A tryptophan sits in a loop of the target, a RING-type E3 ubiquitin transferase from Rosa, near a leucine-bearing strand and a run of acidic residues. The design facing this site is a 79-residue minibinder. Every structure and binding outcome here comes from computational prediction, and none has been measured.

The target sequence: MSAERHIFHSTVSQVPVPILDEGEGTLVILRLLKQSRFWYDNPRDFTQDGEPTLVDEQALLVRPGPAKLKFIAEHLLRMGVPPEEHEAILQKFIQRYLVPIDDTPHYVPYTVNILDISVSLLGSADYHEIVDWVAQEHIVYEDHWGTNKLKFVPASRSWIKSLKKIKLDTLEVDLGSCAICLDDFANCVDQLVTTLPCKHQYHVDCIVQSLEISHLCPLCRYPMPTVEADEQ

The starting binder, which is the first running best: MSFDDLTPEEKEMFRRAMRRNGLGFDDAREALALMREFDEKVAASDDDDGDGVVIEVPPRNARSVVMFRQVWHRIRRRR

Computed backbone of the complex, before any changes:
Amino acid sequence: MSAERHIFHSTVSQVPVPILDEGEGTLVILRLLKQSRFWYDNPRDFTQDGEPTLVDEQALLVRPGPAKLKFIAEHLLRMGVPPEEHEAILQKFIQRYLVPIDDTPHYVPYTVNILDISVSLLGSADYHEIVDWVAQEHIVYEDHWGTNKLKFVPASRSWIKSLKKIKLDTLEVDLGSCAICLDDFANCVDQLVTTLPCKHQYHVDCIVQSLEISHLCPLCRYPMPTVEADEQ
Amino acid sequence: MSFDDLTPEEKEMFRRAMRRNGLGFDDAREALALMREFDEKVAASDDDDGDGVVIEVPPRNARSVVMFRQVWHRIRRRR
Repeated sequence: MSAERHIFHSTVSQVPVPILDEGEGTLVILRLLKQSRFWYDNPRDFTQDGEPTLVDEQALLVRPGPAKLKFIAEHLLRMGVPPEEHEAILQKFIQRYLVPIDDTPHYVPYTVNILDISVSLLGSADYHEIVDWVAQEHIVYEDHWGTNKLKFVPASRSWIKSLKKIKLDTLEVDLGSCAICLDDFANCVDQLVTTLPCKHQYHVDCIVQSLEISHLCPLCRYPMPTVEADEQ
Repeated sequence: MSFDDLTPEEKEMFRRAMRRNGLGFDDAREALALMREFDEKVAASDDDDGDGVVIEVPPRNARSVVMFRQVWHRIRRRR
């Protein structure tokens, strides 16, 4: 009894991304989440210690052809998913792959969400009934991978206007390049350059366009000041 | 195919994806390398009966592969 009890729940879904084109290959995202749940006397009623936490994630780019799905099981094992849970997860993936909802193309990424529920039984609830209720539970996983977490907040316009604009000397040997347009600074001597607080350099025109969409440095994701916090 | 082999229009497609998603040149180079590796393995495979081709995508590159994949496929189809 001292061994910790775990119940696994899994779903397979396809998450549309903006602007998909046909192509070979299927992207499969394996996600492992953990959650603690507490039951007392009623197996239908539980409390939880916060929201599920993503603890591991693996992306695989695969050639279509699901008859050989051992790669999924190998990665489930590496993530720490017990072998006894693998068959259920694999069958869900195979079923979705062979019978897509609404004829969704195979190049639309698949997400396999696996929830590891730590069971704390603090009362008289029957464990087997708990397992049955969890198996029937319709769990909605908030998959931010293709949703609002991909939307970016622009940098403050006043901060963008304050960027120092420098004309680089073309005689210097190690001028570098702009990571946005990929041109060497030496080839664009009439363009102004700026340096962000993270020390990365860009053509002013390139980085201003980027910062008007996202306040993050394109190379290292260092955050610039934003309007949402300061300009209500 | 390296980034230097792209036409100005193709480079602009990547630059738009970079700006829209807060991704940099290294993200694009790494995603291109992964997608090229995949395409090369598929081309080398006669896998009507095999296990298929799998490459592991490092977690830091998963988002980049998603965001750059359609640019990559559009470029391949045009050529």

Initially, the binder's second helix rests against target residues Gly25 and Leu61 to Arg63. A binder loop follows the target strand from Ala59 onward, making backbone hydrogen bonds, and the third helix reaches the target's Trp145 and its loop from Ile19 to Gly23.

Is the F38L variant expected to keep, gain or lose binding to the target?

It is likely to lose a great deal. Phe38, in the binder's second helix, lies against the target's Gly25, Leu61, Val62 and Arg63. With leucine there, no reliable complex is predicted. Leucine is still hydrophobic, but may cover too little of this patch to replace a flat ring.

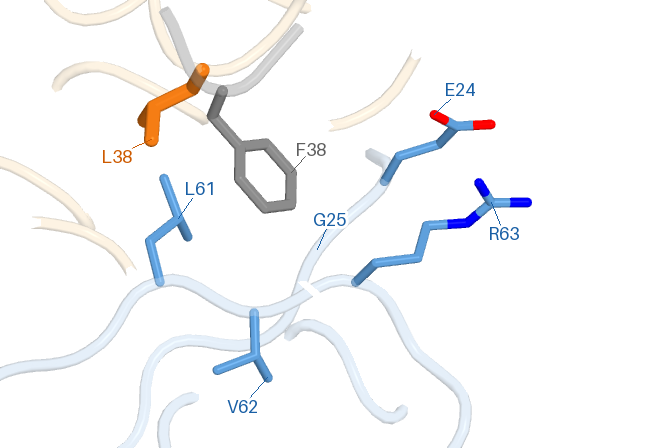
F38L on the earlier pose, with the old side chain gray, the new one orange, and target residues Glu24, Gly25 and Leu61 to Arg63 blue. Each close-up shows one of several predicted models, with close polar atoms joined by dashes; only those that persist from model to model count as bonds in the text.

After F38A, how well is this binder predicted to bind?

Probably far less well than before. Alanine leaves only a methyl group where the ring met four target residues, and the binder finds no convincing position. The lost packing is the likely cause.

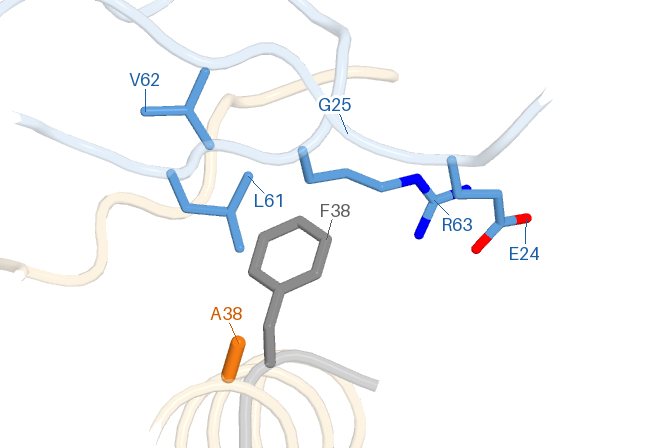
F38A on the earlier pose, beside the target's Gly25 and Leu61 to Arg63.

Could I55N/V65T weaken the modelled interaction with the target?

Yes, it likely weakens it severely. Ile55, in the binder's loop, touches the target's Leu61 and pairs with it backbone to backbone, while Val65 in the third helix has no lasting target contact. Both become polar, and the predicted arrangement turns uncertain. Asparagine may be a poor neighbor for leucine, but the two mutations cannot be judged separately.

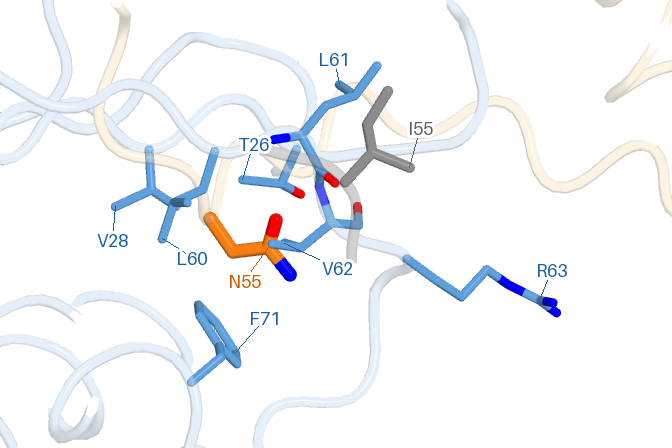
I55N on the earlier pose, with target residues including Leu60 to Arg63 and Phe71.

Is the F38E variant predicted to bind more tightly, and so worth synthesizing?

No, it is expected to bind much worse. Glutamate might seem a partner for the target's Arg63, yet no dependable complex emerges. It removes the ring and puts a negative charge near the target's Leu61 and Val62, which plausibly costs more than a salt bridge could repay.

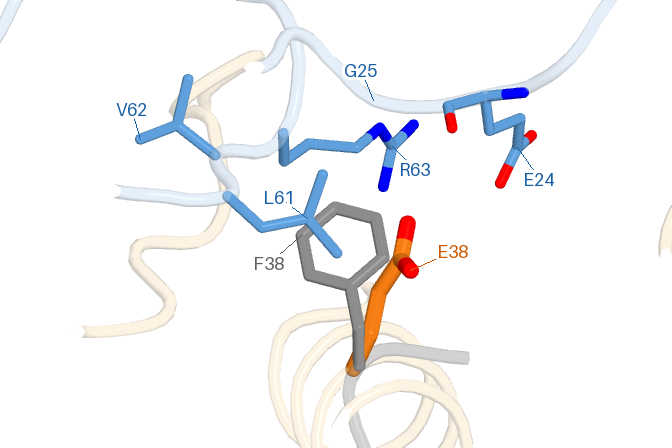
F38E on the earlier pose, near the target's Glu24, Gly25 and Leu61 to Arg63.

What is F38M expected to do to binding?

It is likely to reduce it sharply. Methionine is long, flexible and nonpolar, but it too leaves the binder without a well-defined placement. Hydrophobicity alone seems insufficient over the target's Gly25 and Leu61, where the ring's breadth and rigidity may matter.

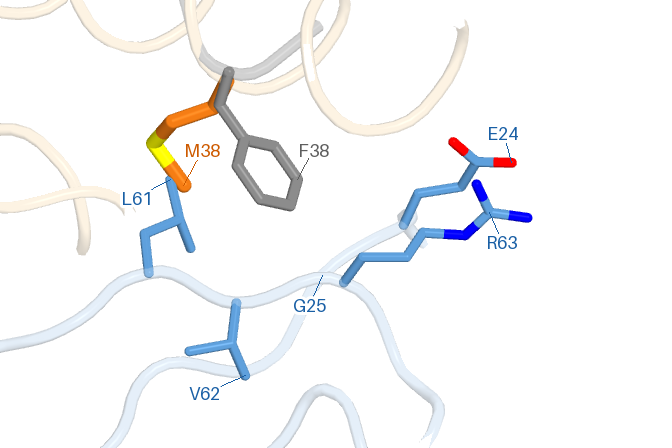
F38M on the earlier pose, facing the target's Gly25 and Leu61 to Arg63.

How well is the binder predicted to hold on after I55V/H73N?

Probably better than before, and this variant becomes the running best. Binder Val55 keeps the backbone hydrogen bond to the target's Leu61 but no longer packs against it, and binder Glu56 loses touch with the target's Leu60. In the third helix, His73 rested on the target's Gly23, whereas Asn73 hydrogen-bonds to Asp21. An amide suits that acidic loop and may explain the gain, though neither mutation is tested alone.

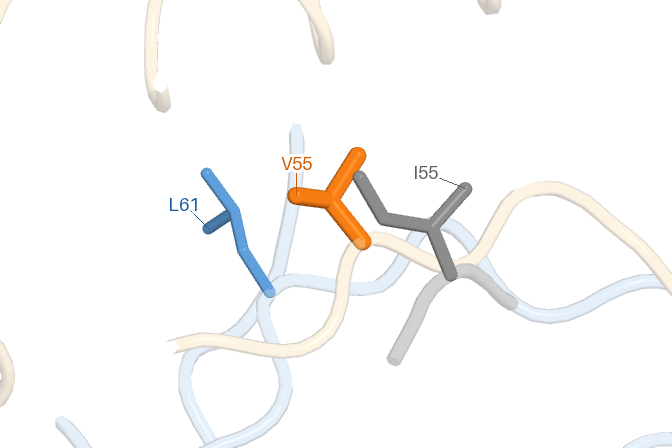
I55V beside the target's Leu61.

Might F38E/E56Y loosen the modelled complex?

Yes, it likely loosens it greatly, and no trustworthy pose remains. Glu56, in the binder's loop, has a hydrogen bond to the target's His75 and a salt bridge to Arg78, and tyrosine lacks the charge for that bridge. However, F38E was already very damaging by itself, so this says little about tyrosine.

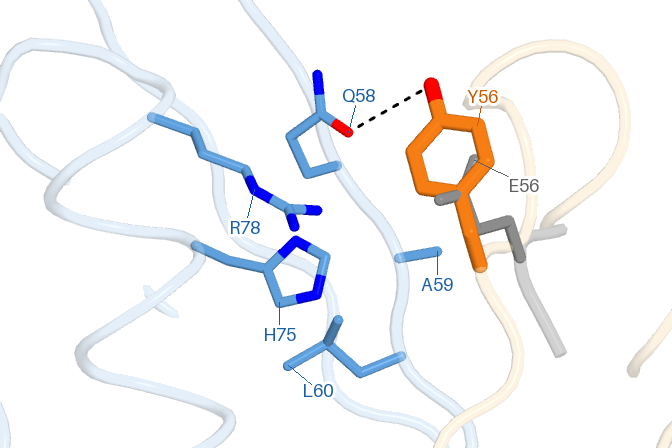
E56Y with the target's Gln58 to Leu60, His75 and Arg78.

Would P58I be worth making, judging by its predicted binding?

No, it is expected to bind far worse, with the binder's placement left in doubt. Pro58 has no persistent target contact, so contacts do not explain this. Proline's restricted backbone may help shape the binder's loop just beyond the stretch that pairs with the target strand.

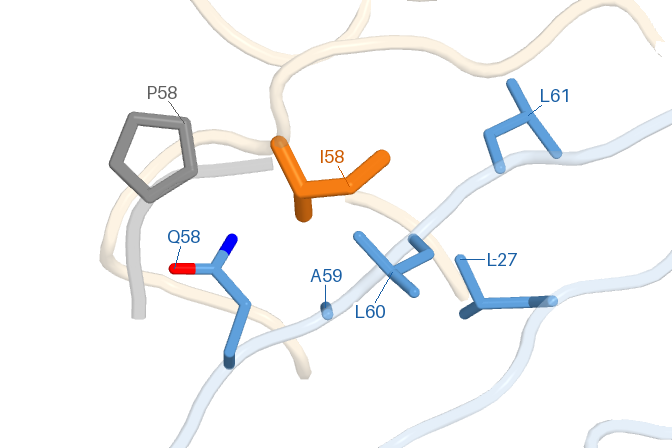
P58I on the earlier pose, near the target's Leu27 and Gln58 to Leu61.

Is D27E/V53I predicted to keep, gain or lose binding?

It is likely to keep it, and the running best stands. Binder position 27, in the second helix, makes no regular target contact with either acid. In the loop, Ile53 retains valine's packing and backbone hydrogen bond with the target's Arg63. Binder Glu56 and Val57 pick up the target's Leu60 and Leu27, respectively, while binder Val42 leaves Arg63. These conservative swaps appear to change little overall.

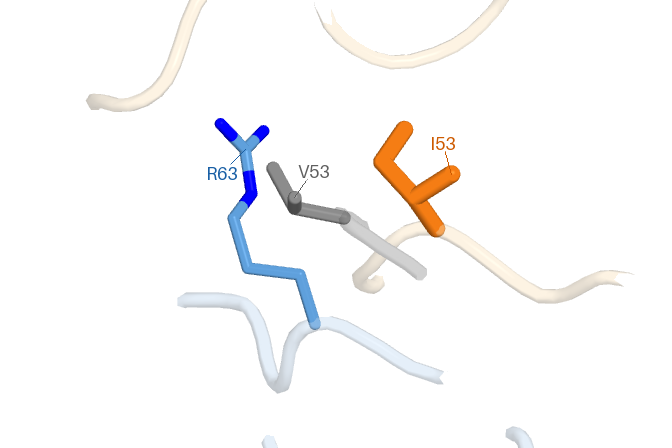
V53I next to the target's Arg63.

With I55V/H73N in place, how well is the binder expected to bind after F38E?

Probably much less well than the running best. Once again, replacing the ring that covers the target's Gly25 and Leu61 to Arg63 leaves no credible complex. The improvement elsewhere evidently cannot compensate.

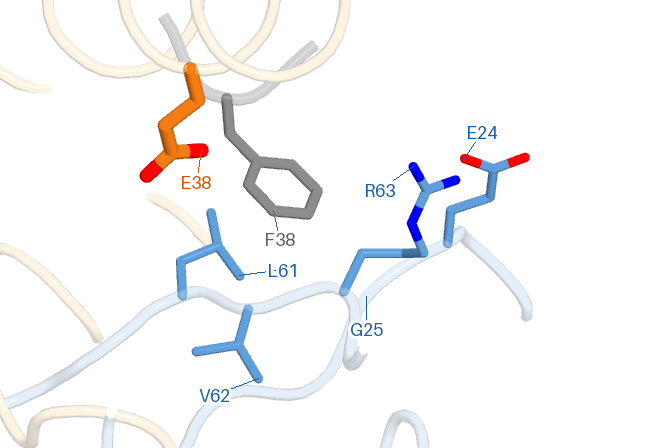
F38E on the running best's pose, by the target's Gly25 and Leu61 to Arg63.

Could F3L weaken the predicted interaction?

Unlikely; it should stay similar, and the mutation is not carried forward. Phe3, near the binder's amino terminus, touches the target's Leu182. Leucine gives up that contact and the binder shifts position, so this particular ring seems dispensable.

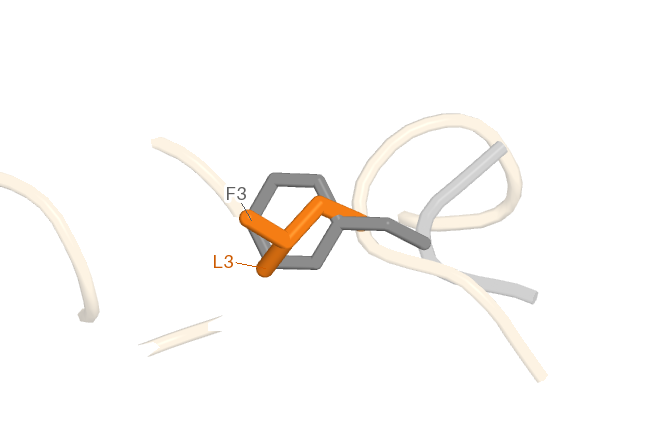
F3L with the old binder laid onto the new pose and no target residue close enough to draw.

Does the computed binding of A62V/N73R make it worth synthesizing?

No, it is predicted to bind less well. In the binder's third helix, Ala62 only grazes the target's Leu27, Ala59 and Trp145, while Val62 settles against Trp145. Arg73 trades asparagine's hydrogen bond with the target's Asp21 for packing and a hydrogen bond to the backbone of Glu22. The binder moves, and its Val66 loses the target's Pro109. Either larger side chain could be responsible, but a positive charge near the acidic loop is evidently no guarantee of improvement.

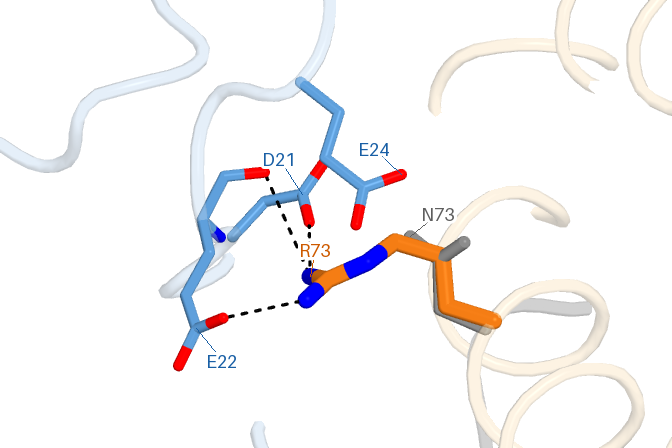
N73R with the old binder laid onto the new pose, beside the target's Asp21, Glu22 and Glu24.

Is R69Q expected to keep, gain or lose binding?

It is predicted to gain binding, and it joins the running best. Arg69, in the binder's third helix, hydrogen-bonds to the backbone of the target's Glu24 and Gly25, and glutamine keeps only the Gly25 bond. As the pose shifts, binder Asp51, Gln70 and Arg76 gain packing on the target's Ala67, Ile19 and Glu24, respectively, while binder Ser45 and Val53 let go of the target's Arg63. The shorter, neutral side chain may allow the helix to seat more comfortably.

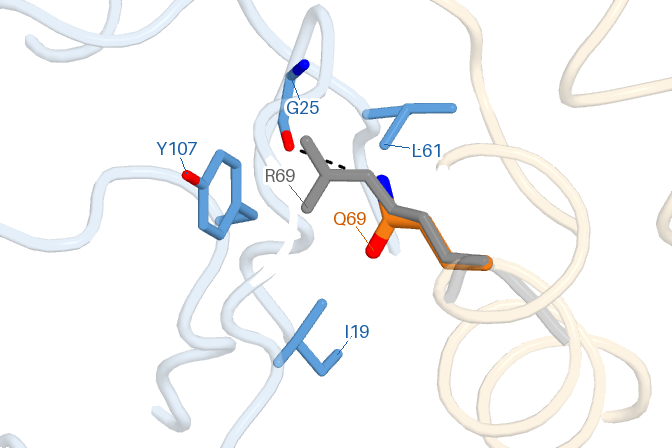
R69Q with the old binder laid onto the new pose, among the target's Ile19, Gly25, Leu61 and Tyr107.

After E56D, how well is the binder expected to bind?

Probably better than before, so the running best takes on this mutation too. Aspartate preserves both the hydrogen bond to the target's His75 and the salt bridge to Arg78. Binder Val57 gains contact with the target's Leu60, while binder Gln70 loses Ile19. Being one carbon shorter, the acid may draw the binder's loop closer to the strand.

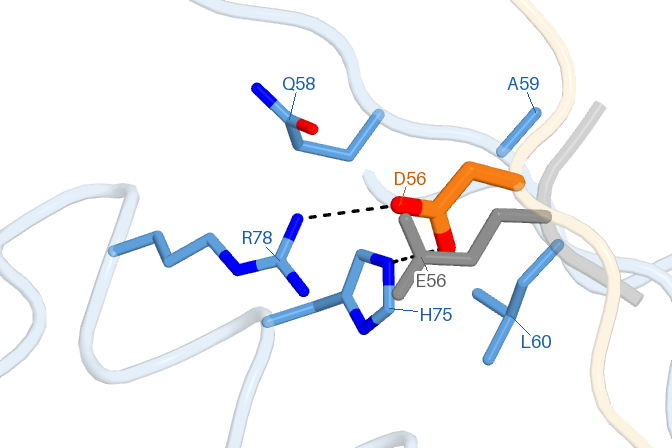
E56D facing the target's Gln58 to Leu60, His75 and Arg78.

Could V57W/R63A weaken the predicted hold on the target?

Yes, it likely weakens it drastically, leaving no clear binding pose. Binder Val57 nestles among the target's Leu27, Ala59, Leu60 and Leu61, with a backbone hydrogen bond to Ala59. The binder's own Arg63, in its third helix, lies against the target's Trp145. Tryptophan may overfill the first site and alanine may leave the second uncovered, but their shares are unknown.

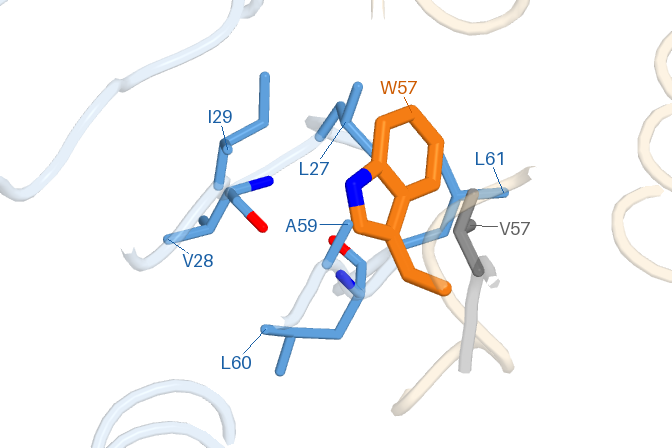
V57W on the earlier pose, by the target's Leu27 to Ile29 and Ala59 to Leu61.

Is V57I worth making on the basis of its predicted affinity?

No, it is expected to bind far worse. Isoleucine keeps the backbone bond and the packing on the target's Ala59 to Leu61, but loses Leu27. Binder Asp39, Asp49 and Asp51 also lose contacts with the target's Glu24, Arg63 and Gly65, respectively. New packing by binder Val54, Ala62 and Val66 does not make up the difference. One extra carbon may be enough to disturb a close fit.

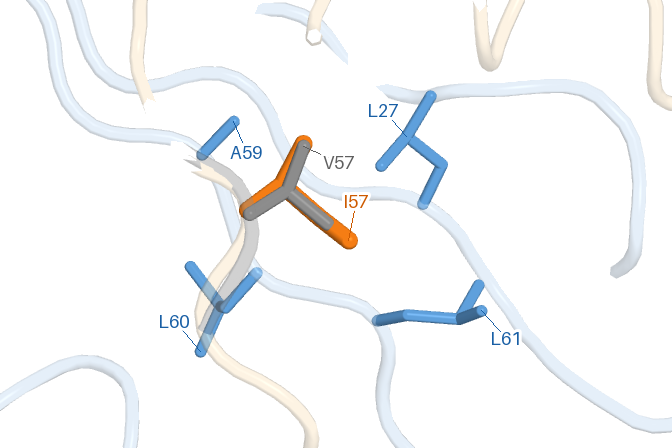
V57I with the old binder laid onto the new pose, near the target's Leu27 and Ala59 to Leu61.

Would F38W/Q70E be expected to keep, gain or lose binding?

It is likely to lose heavily. Binder Trp38 covers the same target residues as phenylalanine. Gln70, in the binder's third helix, hydrogen-bonds to the target's Asp21 side chain and to the backbone of Leu20 and Asp21, whereas Glu70 merely brushes Pro18 to Leu20. The pose shifts, and binder Asp39, Asp49 and Asp51 lose the same contacts as with V57I. Glutamate cannot donate those hydrogen bonds and may be repelled by Asp21, although the bulkier ring could also contribute.

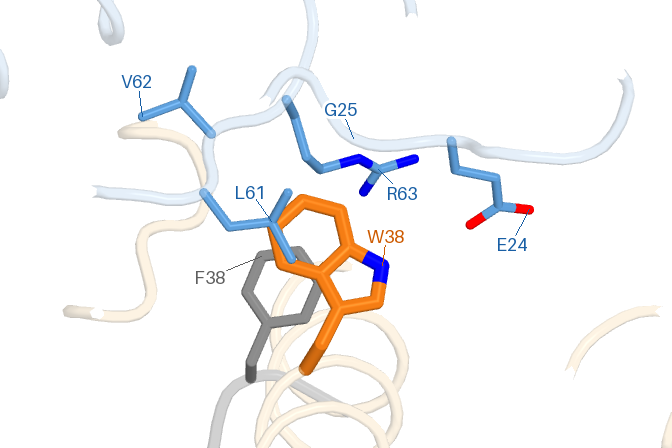
F38W against the target's Glu24, Gly25 and Leu61 to Arg63.

The best design overall carries I55V/E56D/R69Q/H73N. It is predicted to bind far better than the starting binder, through a confidently modelled interface.

Its sequence: MSFDDLTPEEKEMFRRAMRRNGLGFDDAREALALMREFDEKVAASDDDDGDGVVVDVPPRNARSVVMFQQVWNRIRRRR

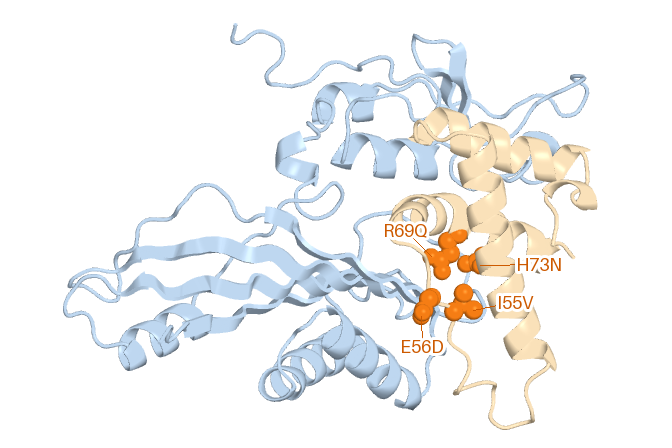
The final complex, with the target pale blue, the binder pale orange and side chains that differ from the start as orange spheres.

So what does this target want from a binder?

Along the target's Ala59 to Arg63, the predictions favor phenylalanine at binder position 38 and a loop that pairs with the target backbone through positions 55 and 57. They favor valine at both, proline at 58, and a short acid at 56 for the target's His75 and Arg78.

Around the target's Ile19 to Gly25, they favor neutral amides at binder positions 69, 70 and 73, though only 69 is tested alone. In the final model, binder Arg76 and Arg77 add salt bridges to the target's Glu24 and Asp21, and binder Arg63, Val66 and Met67 cover Trp145.

The predictions argue against nonaromatic residues at binder position 38, extra bulk at 57 and isoleucine at 58. On the weaker evidence of paired mutations, they also discourage asparagine at 55, glutamate at 70 and arginine at 73.